The target is a tetratricopeptide repeat protein from Chthonomonas, and the sequence shown may be only one domain of it.

Target sequence: MDDPSLKPLAQKYAQAEAALKAHPNDANAKKAYVNAAYNYAHTIEYVSDKLEPVIKYRAALLLYRKALAVDPNNAPCEREKDQIEAIYRTMPGGVPQE

Starting design, an antibody Fv with a heavy chain (VH) and a light chain (VL), each numbered sequentially as shown: VH: QVQLQQSGAELMKPGASVKISCKATGYSLTDYATEWVKQRPGHGLEWIGEISPKFRFINYNEKFKGKATFTADTSSNTAYMQLSSLTSEDSAVYYCARLALTKESYIDYWGQGTSVTVSS VL: DIKMTQSPSSMYASLGERVTITCKASQDIDDWLSWFQQKPGKSPKTLIYRTSNLMDGVPSRFSGSGSGQDYSLTISSLEYEDMGIYYCLQDEIGPRTFGSGTKLEIK

Computed backbone of the complex, before any changes:
Amino acid sequence: MDDPSLKPLAQKYAQAEAALKAHPNDANAKKAYVNAAYNYAHTIEYVSDKLEPVIKYRAALLLYRKALAVDPNNAPCEREKDQIEAIYRTMPGGVPQE
Amino acid sequence: QVQLQQSGAELMKPGASVKISCKATGYSLTDYATEWVKQRPGHGLEWIGEISPKFRFINYNEKFKGKATFTADTSSNTAYMQLSSLTSEDSAVYYCARLALTKESYIDYWGQGTSVTVSS
Amino acid sequence: DIKMTQSPSSMYASLGERVTITCKASQDIDDWLSWFQQKPGKSPKTLIYRTSNLMDGVPSRFSGSGSGQDYSLTISSLEYEDMGIYYCLQDEIGPRTFGSGTKLEIK
Repeated sequence: MDDPSLKPLAQKYAQAEAALKAHPNDANAKKAYVNAAYNYAHTIEYVSDKLEPVIKYRAALLLYRKALAVDPNNAPCEREKDQIEAIYRTMPGGVPQE
Repeated sequence: QVQLQQSGAELMKPGASVKISCKATGYSLTDYATEWVKQRPGHGLEWIGEISPKFRFINYNEKFKGKATFTADTSSNTAYMQLSSLTSEDSAVYYCARLALTKESYIDYWGQGTSVTVSS
Repeated sequence: DIKMTQSPSSMYASLGERVTITCKASQDIDDWLSWFQQKPGKSPKTLIYRTSNLMDGVPSRFSGSGSGQDYSLTISSLEYEDMGIYYCLQDEIGPRTFGSGTKLEIK
């Protein structure tokens, strides 16, 4: 991502990811990871229109999916994932698999 | 209480342009996609395309590229479709409809329709 | 574009009769099929989405079924208020495409 406003979110996400890898069963590490992934994905979605739509929605979708792999009952992530997938379904190429 | 209220009937000359409005009430236009559909008398339904203001996404049926242009005004919660270079083939009833952006996404509410008649 | 072949184009049926309307897609649409009813002088109304999910407020005599390329709408016991034109719509692959419609008349 080449939007400077995303750097703090990307750093916080990377820190939370590393902490979760080090302590995969820690409830606080899981919660921090899910929150960091959501905030990063959500900011990618609402960042200025300088970013190409296919790049930003694919990136956001992947982050929401990663958060849901850790917390499958996270309603905000699920809602955002479902919205992005609904938009992609009828586009050329369909829903991104990864 | 969800409602899509469309602008009134239009009688147009060939070559002109017309802009149809679709005002959403009971929900925010930005949370859904808005579909546009054409129905000619005695014909079926044709999908023109859709707009999602949140995602800055517009998807036109290739058949209608250059004919239809979608816009949305989030401050008035109103979607618009402009039809350009009108011909008799454009005489139809035009609907807006709401698409739920959910896992099982589907059209759930329809506007009342706007009749466009292009005279000779 | 996905062609939706809807049949019959029109039919007459009696009150209380079981009615079946079919749509065949030109390729697999993975159950992404909706059914709409349009009564005379009115806008379409969604009856069923994703093949078999009944919209809230739609009578339980309506049901949908199918998979792959072949889909059906069934009215278990026809009522007078069911007269109108029925359309299917596929939304698996853009552009979204409708069937040509089935006009259902009583008697």

All structures here, and every gain, loss or tie, are computational estimates rather than measurements.

Round 1 made two mutations in the second heavy-chain CDR loop (CDR-H2) of the starting design: lysine 54 to histidine and arginine 56 to tyrosine. The double mutant came out far behind in the prediction, so the starting design remained the incumbent. Heavy-chain Lys54 had hydrogen-bonded to the target's Tyr46 and Gln83 and formed a salt bridge with its Glu80, while heavy-chain Arg56 sat near the target's Lys56, a like charge. The model could not place the new side chains reliably. One plausible reason for the loss is that histidine, mostly uncharged at neutral pH, is a poor stand-in for lysine beside Glu80.

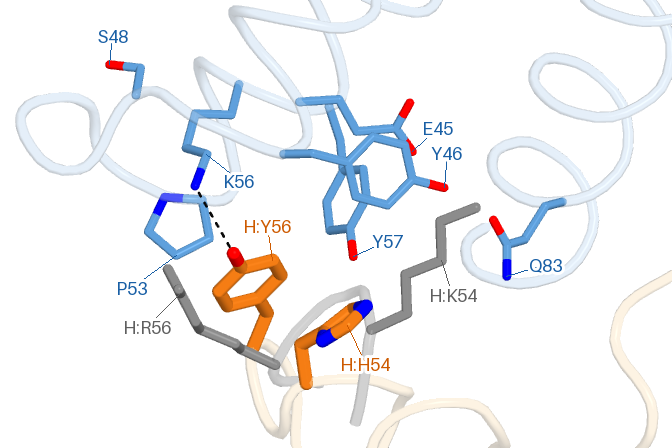
Close-up of heavy-chain lysine 54 to histidine and arginine 56 to tyrosine, with the old side chains in gray, the new ones in orange and target residues including Tyr46, Lys56 and Gln83 in blue. These views use one predicted model apiece and draw its polar contacts as dashes; the text goes by what most predictions agree on, which may be fewer bonds.

Round 2 carried three heavy-chain mutations: phenylalanine 55 to tyrosine and arginine 56 to leucine in CDR-H2, and threonine 102 to phenylalanine in CDR-H3. Predicted binding was greatly reduced, and the incumbent stood. Heavy-chain Phe55 had lain against the target's Tyr57, Gln83, Ile84 and Ile87, with its backbone hydrogen-bonded to Tyr57; Thr102 had made only light contact with Asp82 and Ala86. No dependable placement came back for the replacements. Tyrosine's extra hydroxyl may suit that largely greasy contact poorly, but three changes came together and none can be singled out.

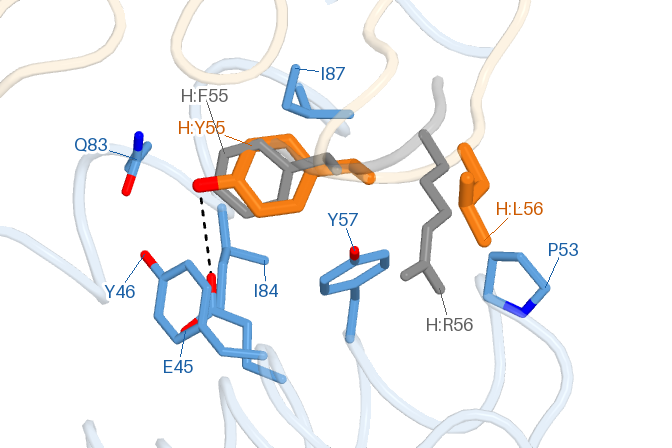
Close-up of heavy-chain phenylalanine 55 to tyrosine and arginine 56 to leucine, with target residues including Tyr57, Gln83, Ile84 and Ile87.

Round 3 combined heavy-chain phenylalanine 57 to asparagine, in CDR-H2, with heavy-chain serine 105 to alanine, in CDR-H3. This version was expected to be a weaker binder, by a plain margin, and was dropped. Phe57 had rested on the target's Ile87 and Met91, and Ser105 had hydrogen-bonded to Arg89. The new contacts could not be read with confidence. Asparagine is polar and probably a poor partner for isoleucine and methionine, while alanine cannot make a side-chain hydrogen bond at all; either could have contributed.

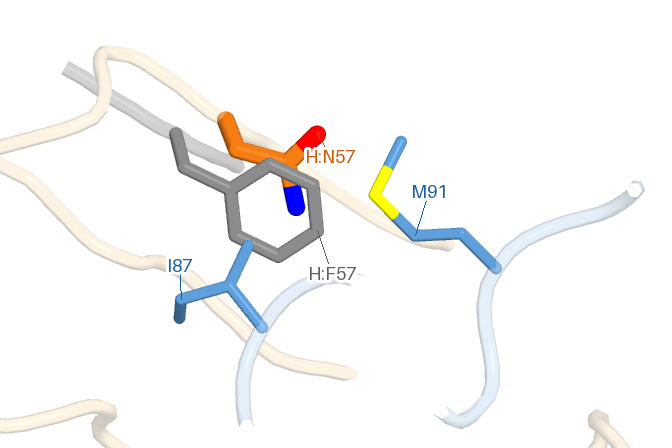
Close-up of heavy-chain phenylalanine 57 to asparagine, with the target's Ile87 and Met91.

Round 4 took heavy-chain phenylalanine 55 to tyrosine again, this time with light-chain aspartate 91 to tryptophan in CDR-L3. The predicted effect was strongly negative, leaving the incumbent in place. Light-chain Asp91 had formed a salt bridge with the target's Arg89, plus a hydrogen bond from its own backbone. Tryptophan has no charge to offer that arginine, a likely part of the loss. The modelled positions of both new residues were uncertain, and the tyrosine may have contributed too.

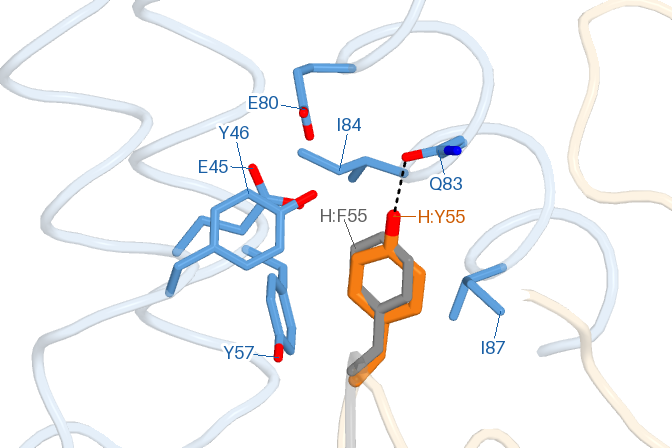
Close-up of heavy-chain phenylalanine 55 to tyrosine, with target residues including Tyr46, Tyr57, Gln83 and Ile87.

Round 5 brought together heavy-chain threonine 102 to serine and serine 105 to arginine, both in CDR-H3, and light-chain aspartate 91 to isoleucine. It fell far behind in the prediction and was not kept. Two of these mutations sat next to the target's Arg89: one added a positive charge there and the other removed a negative one. Charge repulsion is therefore a reasonable inference, although the model gave no trustworthy contacts for the new residues.

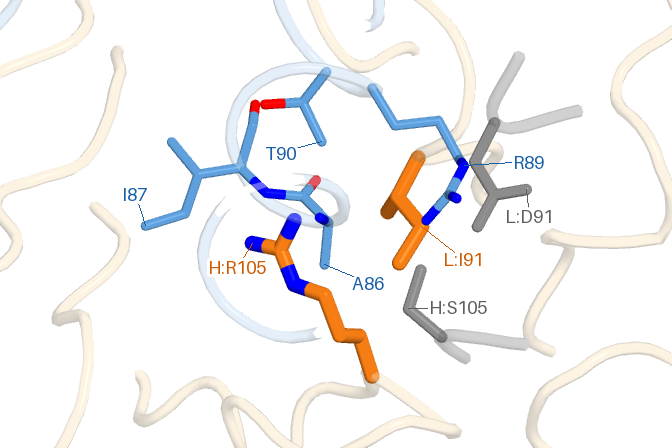
Close-up of heavy-chain serine 105 to arginine and light-chain aspartate 91 to isoleucine, with the target's Ala86, Ile87, Arg89 and Thr90.

Round 6 comprised heavy-chain leucine 99 to tyrosine in CDR-H3, and light-chain glutamate 92 to asparagine and arginine 96 to tryptophan in CDR-L3. Predicted binding was improved, and this design became the incumbent. Light-chain Arg96 had faced the target's Arg89, like charge to like. Trp96 instead lay against Arg89 and Thr90, and its side chain hydrogen-bonded to Arg89's backbone. Relief of that repulsion probably helped, but the whole pose shifted: heavy-chain Trp47 and Glu50 gained contact with Thr90, while heavy-chain Lys54 lost its salt bridge with Glu80. The three mutations cannot be ranked.

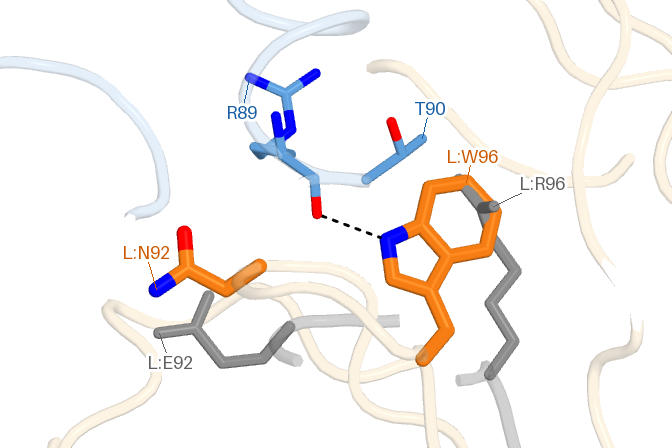
Close-up of light-chain arginine 96 to tryptophan and glutamate 92 to asparagine, with the target's Arg89 and Thr90.

Round 7 placed two CDR-H2 mutations on the new incumbent: heavy-chain arginine 56 to proline and phenylalanine 57 to tyrosine. The result was expected to be a weaker binder, plainly so, and was set aside. Tyr57 kept Phe57's contacts with the target's Ile87 and Met91, and Pro56 brushed Tyr57. Elsewhere, heavy-chain Trp47 and Glu50 lost their contacts with Thr90. Proline restricts the backbone, so it may have disturbed the loop, but the pairing leaves that unproven.

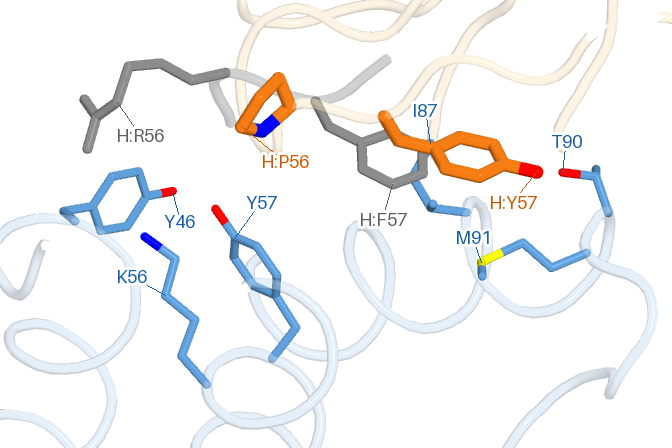
Close-up of heavy-chain phenylalanine 57 to tyrosine and arginine 56 to proline, with target residues including Tyr57, Ile87, Thr90 and Met91.

Round 8 spread three mutations over the heavy chain: aspartate 31 to leucine in CDR-H1, phenylalanine 57 to tyrosine in CDR-H2 and lysine 103 to glycine in CDR-H3. Predicted binding was essentially unchanged, and the incumbent was retained. Tyr57 held on to Ile87 and Met91 and added a hydrogen bond to the target's Thr90. Gly103 gave up lysine's salt bridge with Glu78, and residue 31 had no steady contact before or after. The gain and the loss may have offset each other.

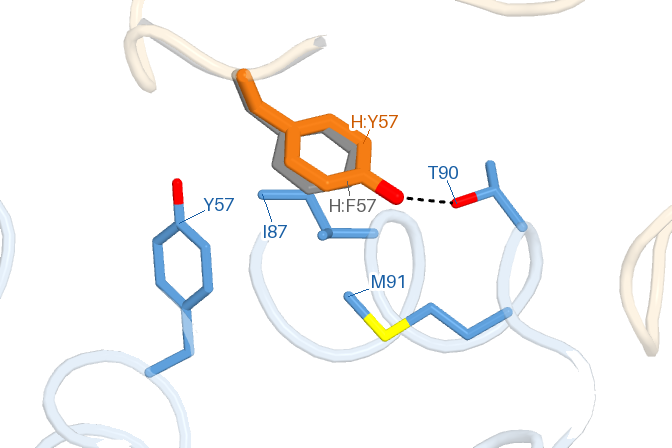
Close-up of heavy-chain phenylalanine 57 to tyrosine, with the target's Tyr57, Ile87, Thr90 and Met91.

Round 9 joined heavy-chain lysine 103 to glutamate with light-chain glycine 94 to glutamate, in CDR-L3. This pair ended up far behind in the prediction, and the incumbent did not change. Lys103 had paired with the target's Glu78, so a glutamate there would put negative near negative. Gly94 had made backbone-to-backbone hydrogen bonds with Arg89 and Met91, and a bulkier residue may not fit that close approach. The modelled contacts were too uncertain to separate the two.

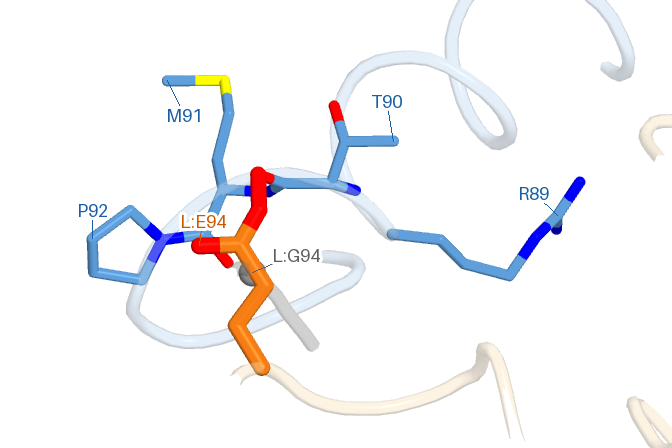
Close-up of light-chain glycine 94 to glutamate, with the target's Arg89, Thr90, Met91 and Pro92.

Round 10 had three heavy-chain mutations: lysine 54 to isoleucine, arginine 56 to valine and threonine 102 to lysine. Predicted binding was reduced, and the design was discarded. Lys54 had lain along the target's Tyr46, whereas Ile54 only grazed it. Val56 was clear of the target's Lys56 but made no steady contact of its own, and Lys102 touched Asp82 and Arg89 as lightly as threonine had. Isoleucine's shorter, uncharged side chain is one possible cause.

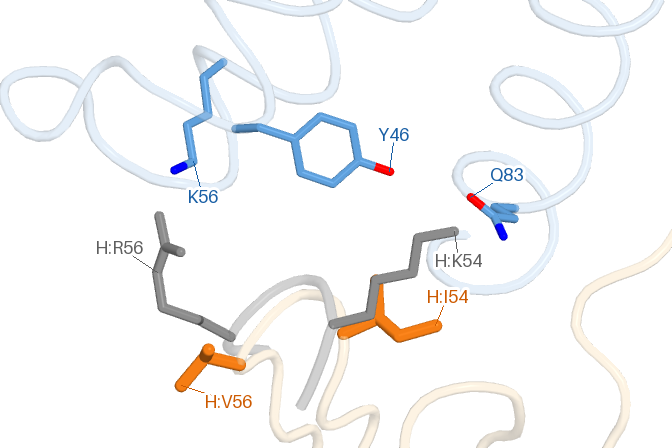
Close-up of heavy-chain arginine 56 to valine and lysine 54 to isoleucine, with the target's Tyr46, Lys56 and Gln83.

Round 11 coupled heavy-chain phenylalanine 57 to tyrosine with heavy-chain leucine 101 to histidine, in CDR-H3. It was predicted to be a much weaker binder, so the incumbent carried on. Leu101 had been in light contact with the target's Gln83 and Ala86, and neither new side chain was placed reliably. Since Tyr57 had been part of a neutral combination in round 8, suspicion leans toward histidine, which is more polar than leucine, though no variant isolates it.

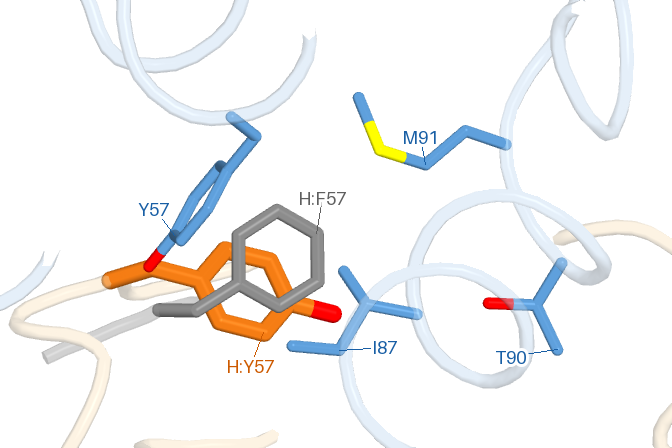
Close-up of heavy-chain phenylalanine 57 to tyrosine, with the target's Tyr57, Ile87, Thr90 and Met91.

Round 12 matched heavy-chain threonine 102 to isoleucine, in CDR-H3, with light-chain isoleucine 93 to glutamine, in CDR-L3. The pair came out ahead in the prediction and became the incumbent. Light-chain Gln93 kept the backbone-to-backbone hydrogen bond with the target's Arg89 but gave up contact with Pro92. Ile102 touched Asp82 and Arg89 no more than threonine had, yet neighboring Leu101 settled more firmly on Gln83 and Ala86. With the Lys103 salt bridge to Glu78 also lost, the contacts do not fully account for the gain.

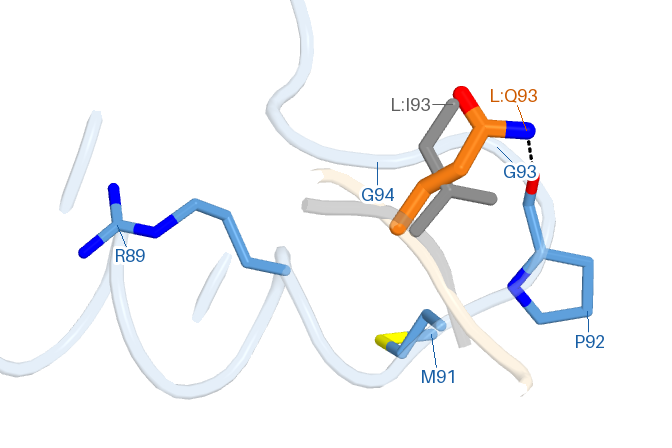
Close-up of light-chain isoleucine 93 to glutamine, with target residues including Arg89, Met91 and Pro92.

Round 13 tested heavy-chain lysine 54 to arginine alongside light-chain tryptophan 32 to tyrosine, in CDR-L1. The predicted effect was strongly negative, and the incumbent survived. The local contacts suggest otherwise: Arg54 bonded to Tyr46 and Gln83 and formed a salt bridge with Glu80, and Tyr32 added a hydrogen bond to Arg89. Heavy-chain Leu101, however, lost its packing on Gln83 and Ala86. That may matter, but the contacts do not really explain so large a drop.

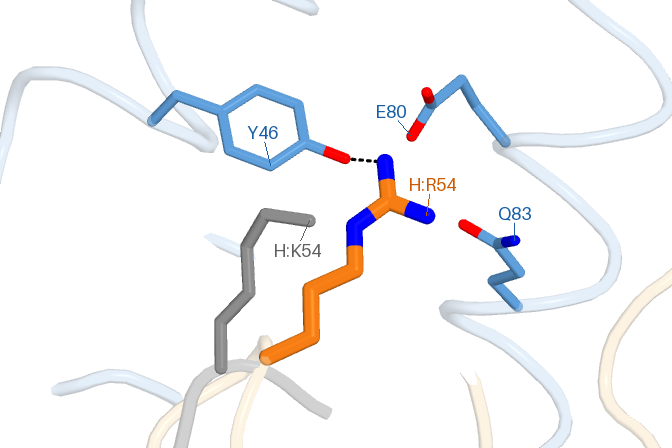
Close-up of heavy-chain lysine 54 to arginine, with the target's Tyr46, Glu80 and Gln83.

Round 14 altered two neighbors in CDR-L3: light-chain glutamine 93 to tryptophan and glycine 94 to methionine. Predicted binding was sharply reduced, and neither mutation was kept. Both original residues had made backbone-to-backbone hydrogen bonds with the target, Gln93 to Arg89 and Gly94 to Arg89 and Met91. Two much larger side chains probably crowded this stretch, although their positions could not be modelled with confidence.

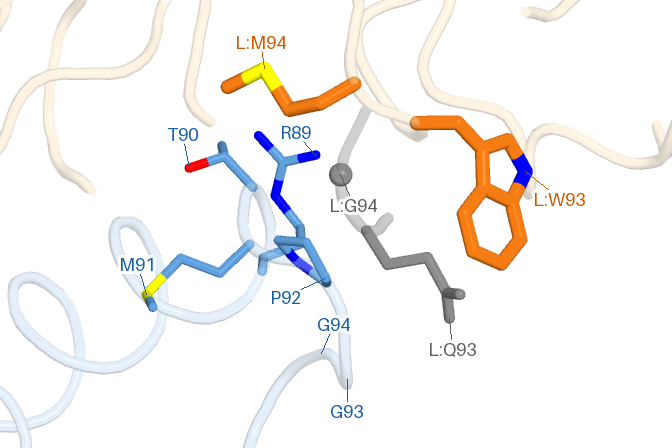
Close-up of light-chain glycine 94 to methionine and glutamine 93 to tryptophan, with target residues including Arg89, Met91 and Pro92.

Round 15 included heavy-chain serine 52 to proline in CDR-H2, heavy-chain tyrosine 99 to isoleucine in CDR-H3 and light-chain tryptophan 32 to histidine in CDR-L1. The triple mutant was expected to be a weaker binder, by a clear margin, and the incumbent held. His32 still lay against the target's Arg89, but Ile99 lost tyrosine's slight touch there. Farther off, heavy-chain Phe57 moved from Ile87 to Pro53, and Leu101 let go of Gln83 and Ala86. Weaker nonpolar packing may explain the result, with no single mutation to blame.

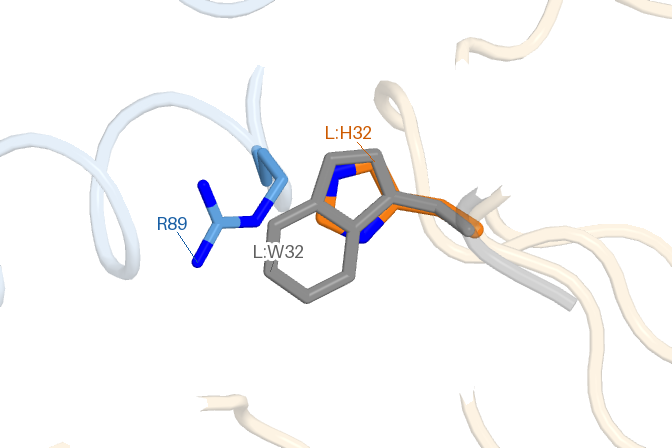
Close-up of light-chain tryptophan 32 to histidine, with the target's Arg89.

Round 16 introduced heavy-chain alanine 100 to valine, in CDR-H3, and light-chain aspartate 91 to asparagine, in CDR-L3. Predicted binding was improved, and the double mutant became the incumbent. Neither residue changed its own contacts: position 100 had none that were steady, and position 91 only skimmed the target's Arg89. The differences appeared nearby, where heavy-chain Tyr99 packed on Ala86 and its side chain hydrogen-bonded to Ala86's backbone, and heavy-chain Glu50 hydrogen-bonded to Thr90. The bulkier valine may have helped position Tyr99, but that is only a guess.

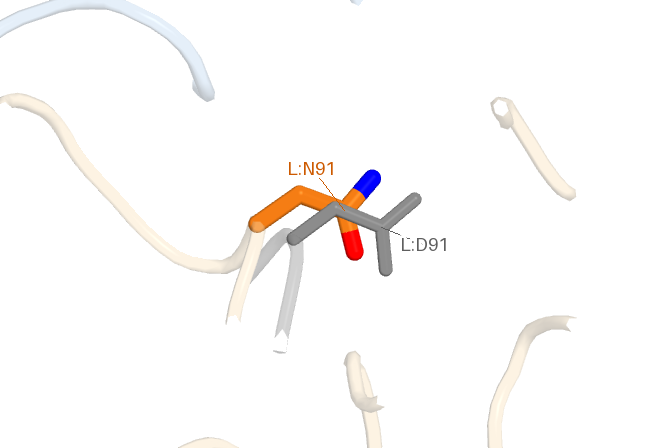
Close-up of light-chain aspartate 91 to asparagine, with no target residue close enough to be drawn.

Round 17 set heavy-chain phenylalanine 57 to isoleucine beside light-chain tryptophan 32 to tyrosine. The pair was predicted to bind about as well as the incumbent, which was therefore kept. Ile57 stayed on the target's Ile87 and Met91 and exchanged Pro53 for Tyr57. Tyr32 remained against Arg89 and gained a hydrogen bond to it, while heavy-chain Ser105 lost its own. Replacing one nonpolar side chain with another probably preserved most of the contact at position 57.

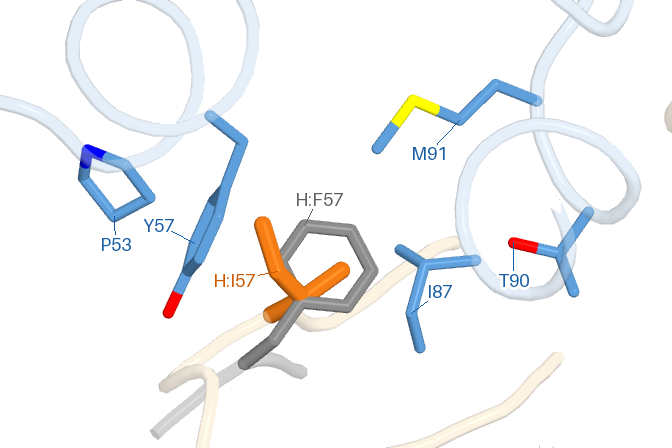
Close-up of heavy-chain phenylalanine 57 to isoleucine, with target residues including Pro53, Tyr57, Ile87 and Met91.

Round 18 changed two light-chain CDR-L3 residues: asparagine 91 to histidine and tryptophan 96 to glutamate. It landed far behind in the prediction, and the incumbent was unchanged. Trp96's side chain had hydrogen-bonded to the backbone of the target's Arg89 and packed on Thr90. Glu96 kept the Thr90 contact but lost that hydrogen bond, and heavy-chain Leu101 came away from Ala86. The negative charge near Arg89 evidently did not compensate in the model, perhaps because the broad aromatic surface was gone.

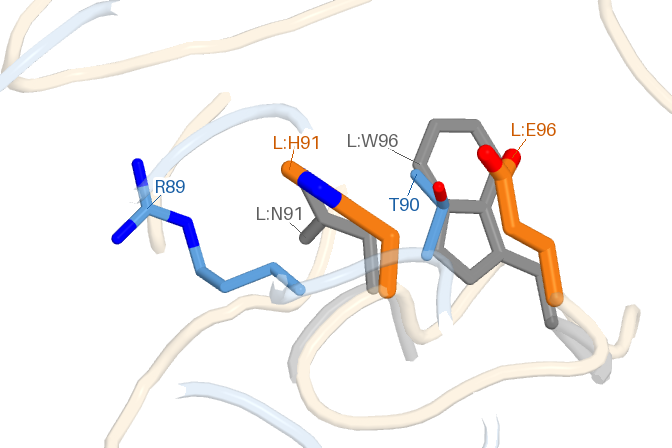
Close-up of light-chain tryptophan 96 to glutamate and asparagine 91 to histidine, with the target's Arg89 and Thr90.

The best design overall was therefore the one from round 16, predicted to bind far better than the starting design. It carries heavy-chain Tyr99, Val100 and Ile102, and light-chain Asn91, Asn92, Gln93 and Trp96.

Final design sequence: VH: QVQLQQSGAELMKPGASVKISCKATGYSLTDYATEWVKQRPGHGLEWIGEISPKFRFINYNEKFKGKATFTADTSSNTAYMQLSSLTSEDSAVYYCARYVLIKESYIDYWGQGTSVTVSS VL: DIKMTQSPSSMYASLGERVTITCKASQDIDDWLSWFQQKPGKSPKTLIYRTSNLMDGVPSRFSGSGSGQDYSLTISSLEYEDMGIYYCLQNNQGPWTFGSGTKLEIK

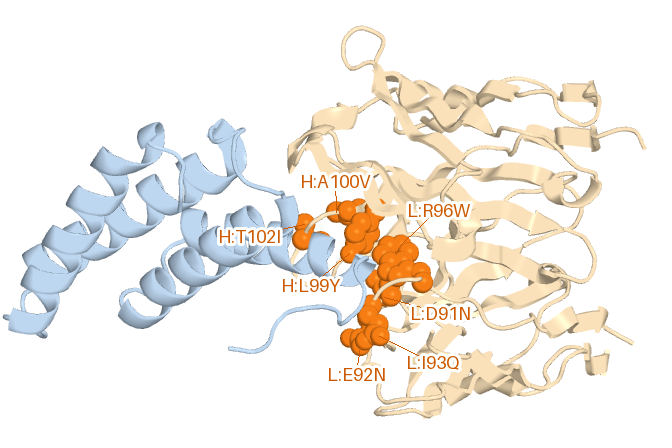
The whole final complex, with the target in pale blue, the binder in pale orange and the side chains that differ from the start as orange spheres.

Taken together, the predictions favor a binder that surrounds the target's Arg89 and Thr90 while gripping the nonpolar patch around Ala86, Ile87 and Met91. On the light chain, position 96 favored tryptophan over either arginine or glutamate, so charge alone is a poor guide there. Position 94 is best left as glycine, because both larger replacements sat in combinations that lost heavily. Glutamine served well at 93, where tryptophan did not. Position 91 accepted asparagine in the final context, while tryptophan, isoleucine and histidine all appeared in failed sets. An aromatic residue suits position 32, with tyrosine tolerated in one pairing.

On the heavy chain, position 57 wants a nonpolar or aromatic side chain: isoleucine and tyrosine each featured in a neutral result, though tyrosine also appeared in two losses. Keeping Phe55, Leu101 and Ser105 is the safer choice, since every set that changed them lost ground. Tyrosine at 99 looks useful against Ala86 and Thr90. Lysine at 54 outlasted histidine, isoleucine and even arginine, and Arg56 outlasted four replacements despite lying near the target's Lys56, so removing a like charge is not automatically a gain. What to avoid, on these predictions, is added positive charge facing Arg89, bulk at light-chain 93 and 94, and polar substitutions in the nonpolar patch. Most of these mutations were tested in company, so each lesson is a lean rather than a proof.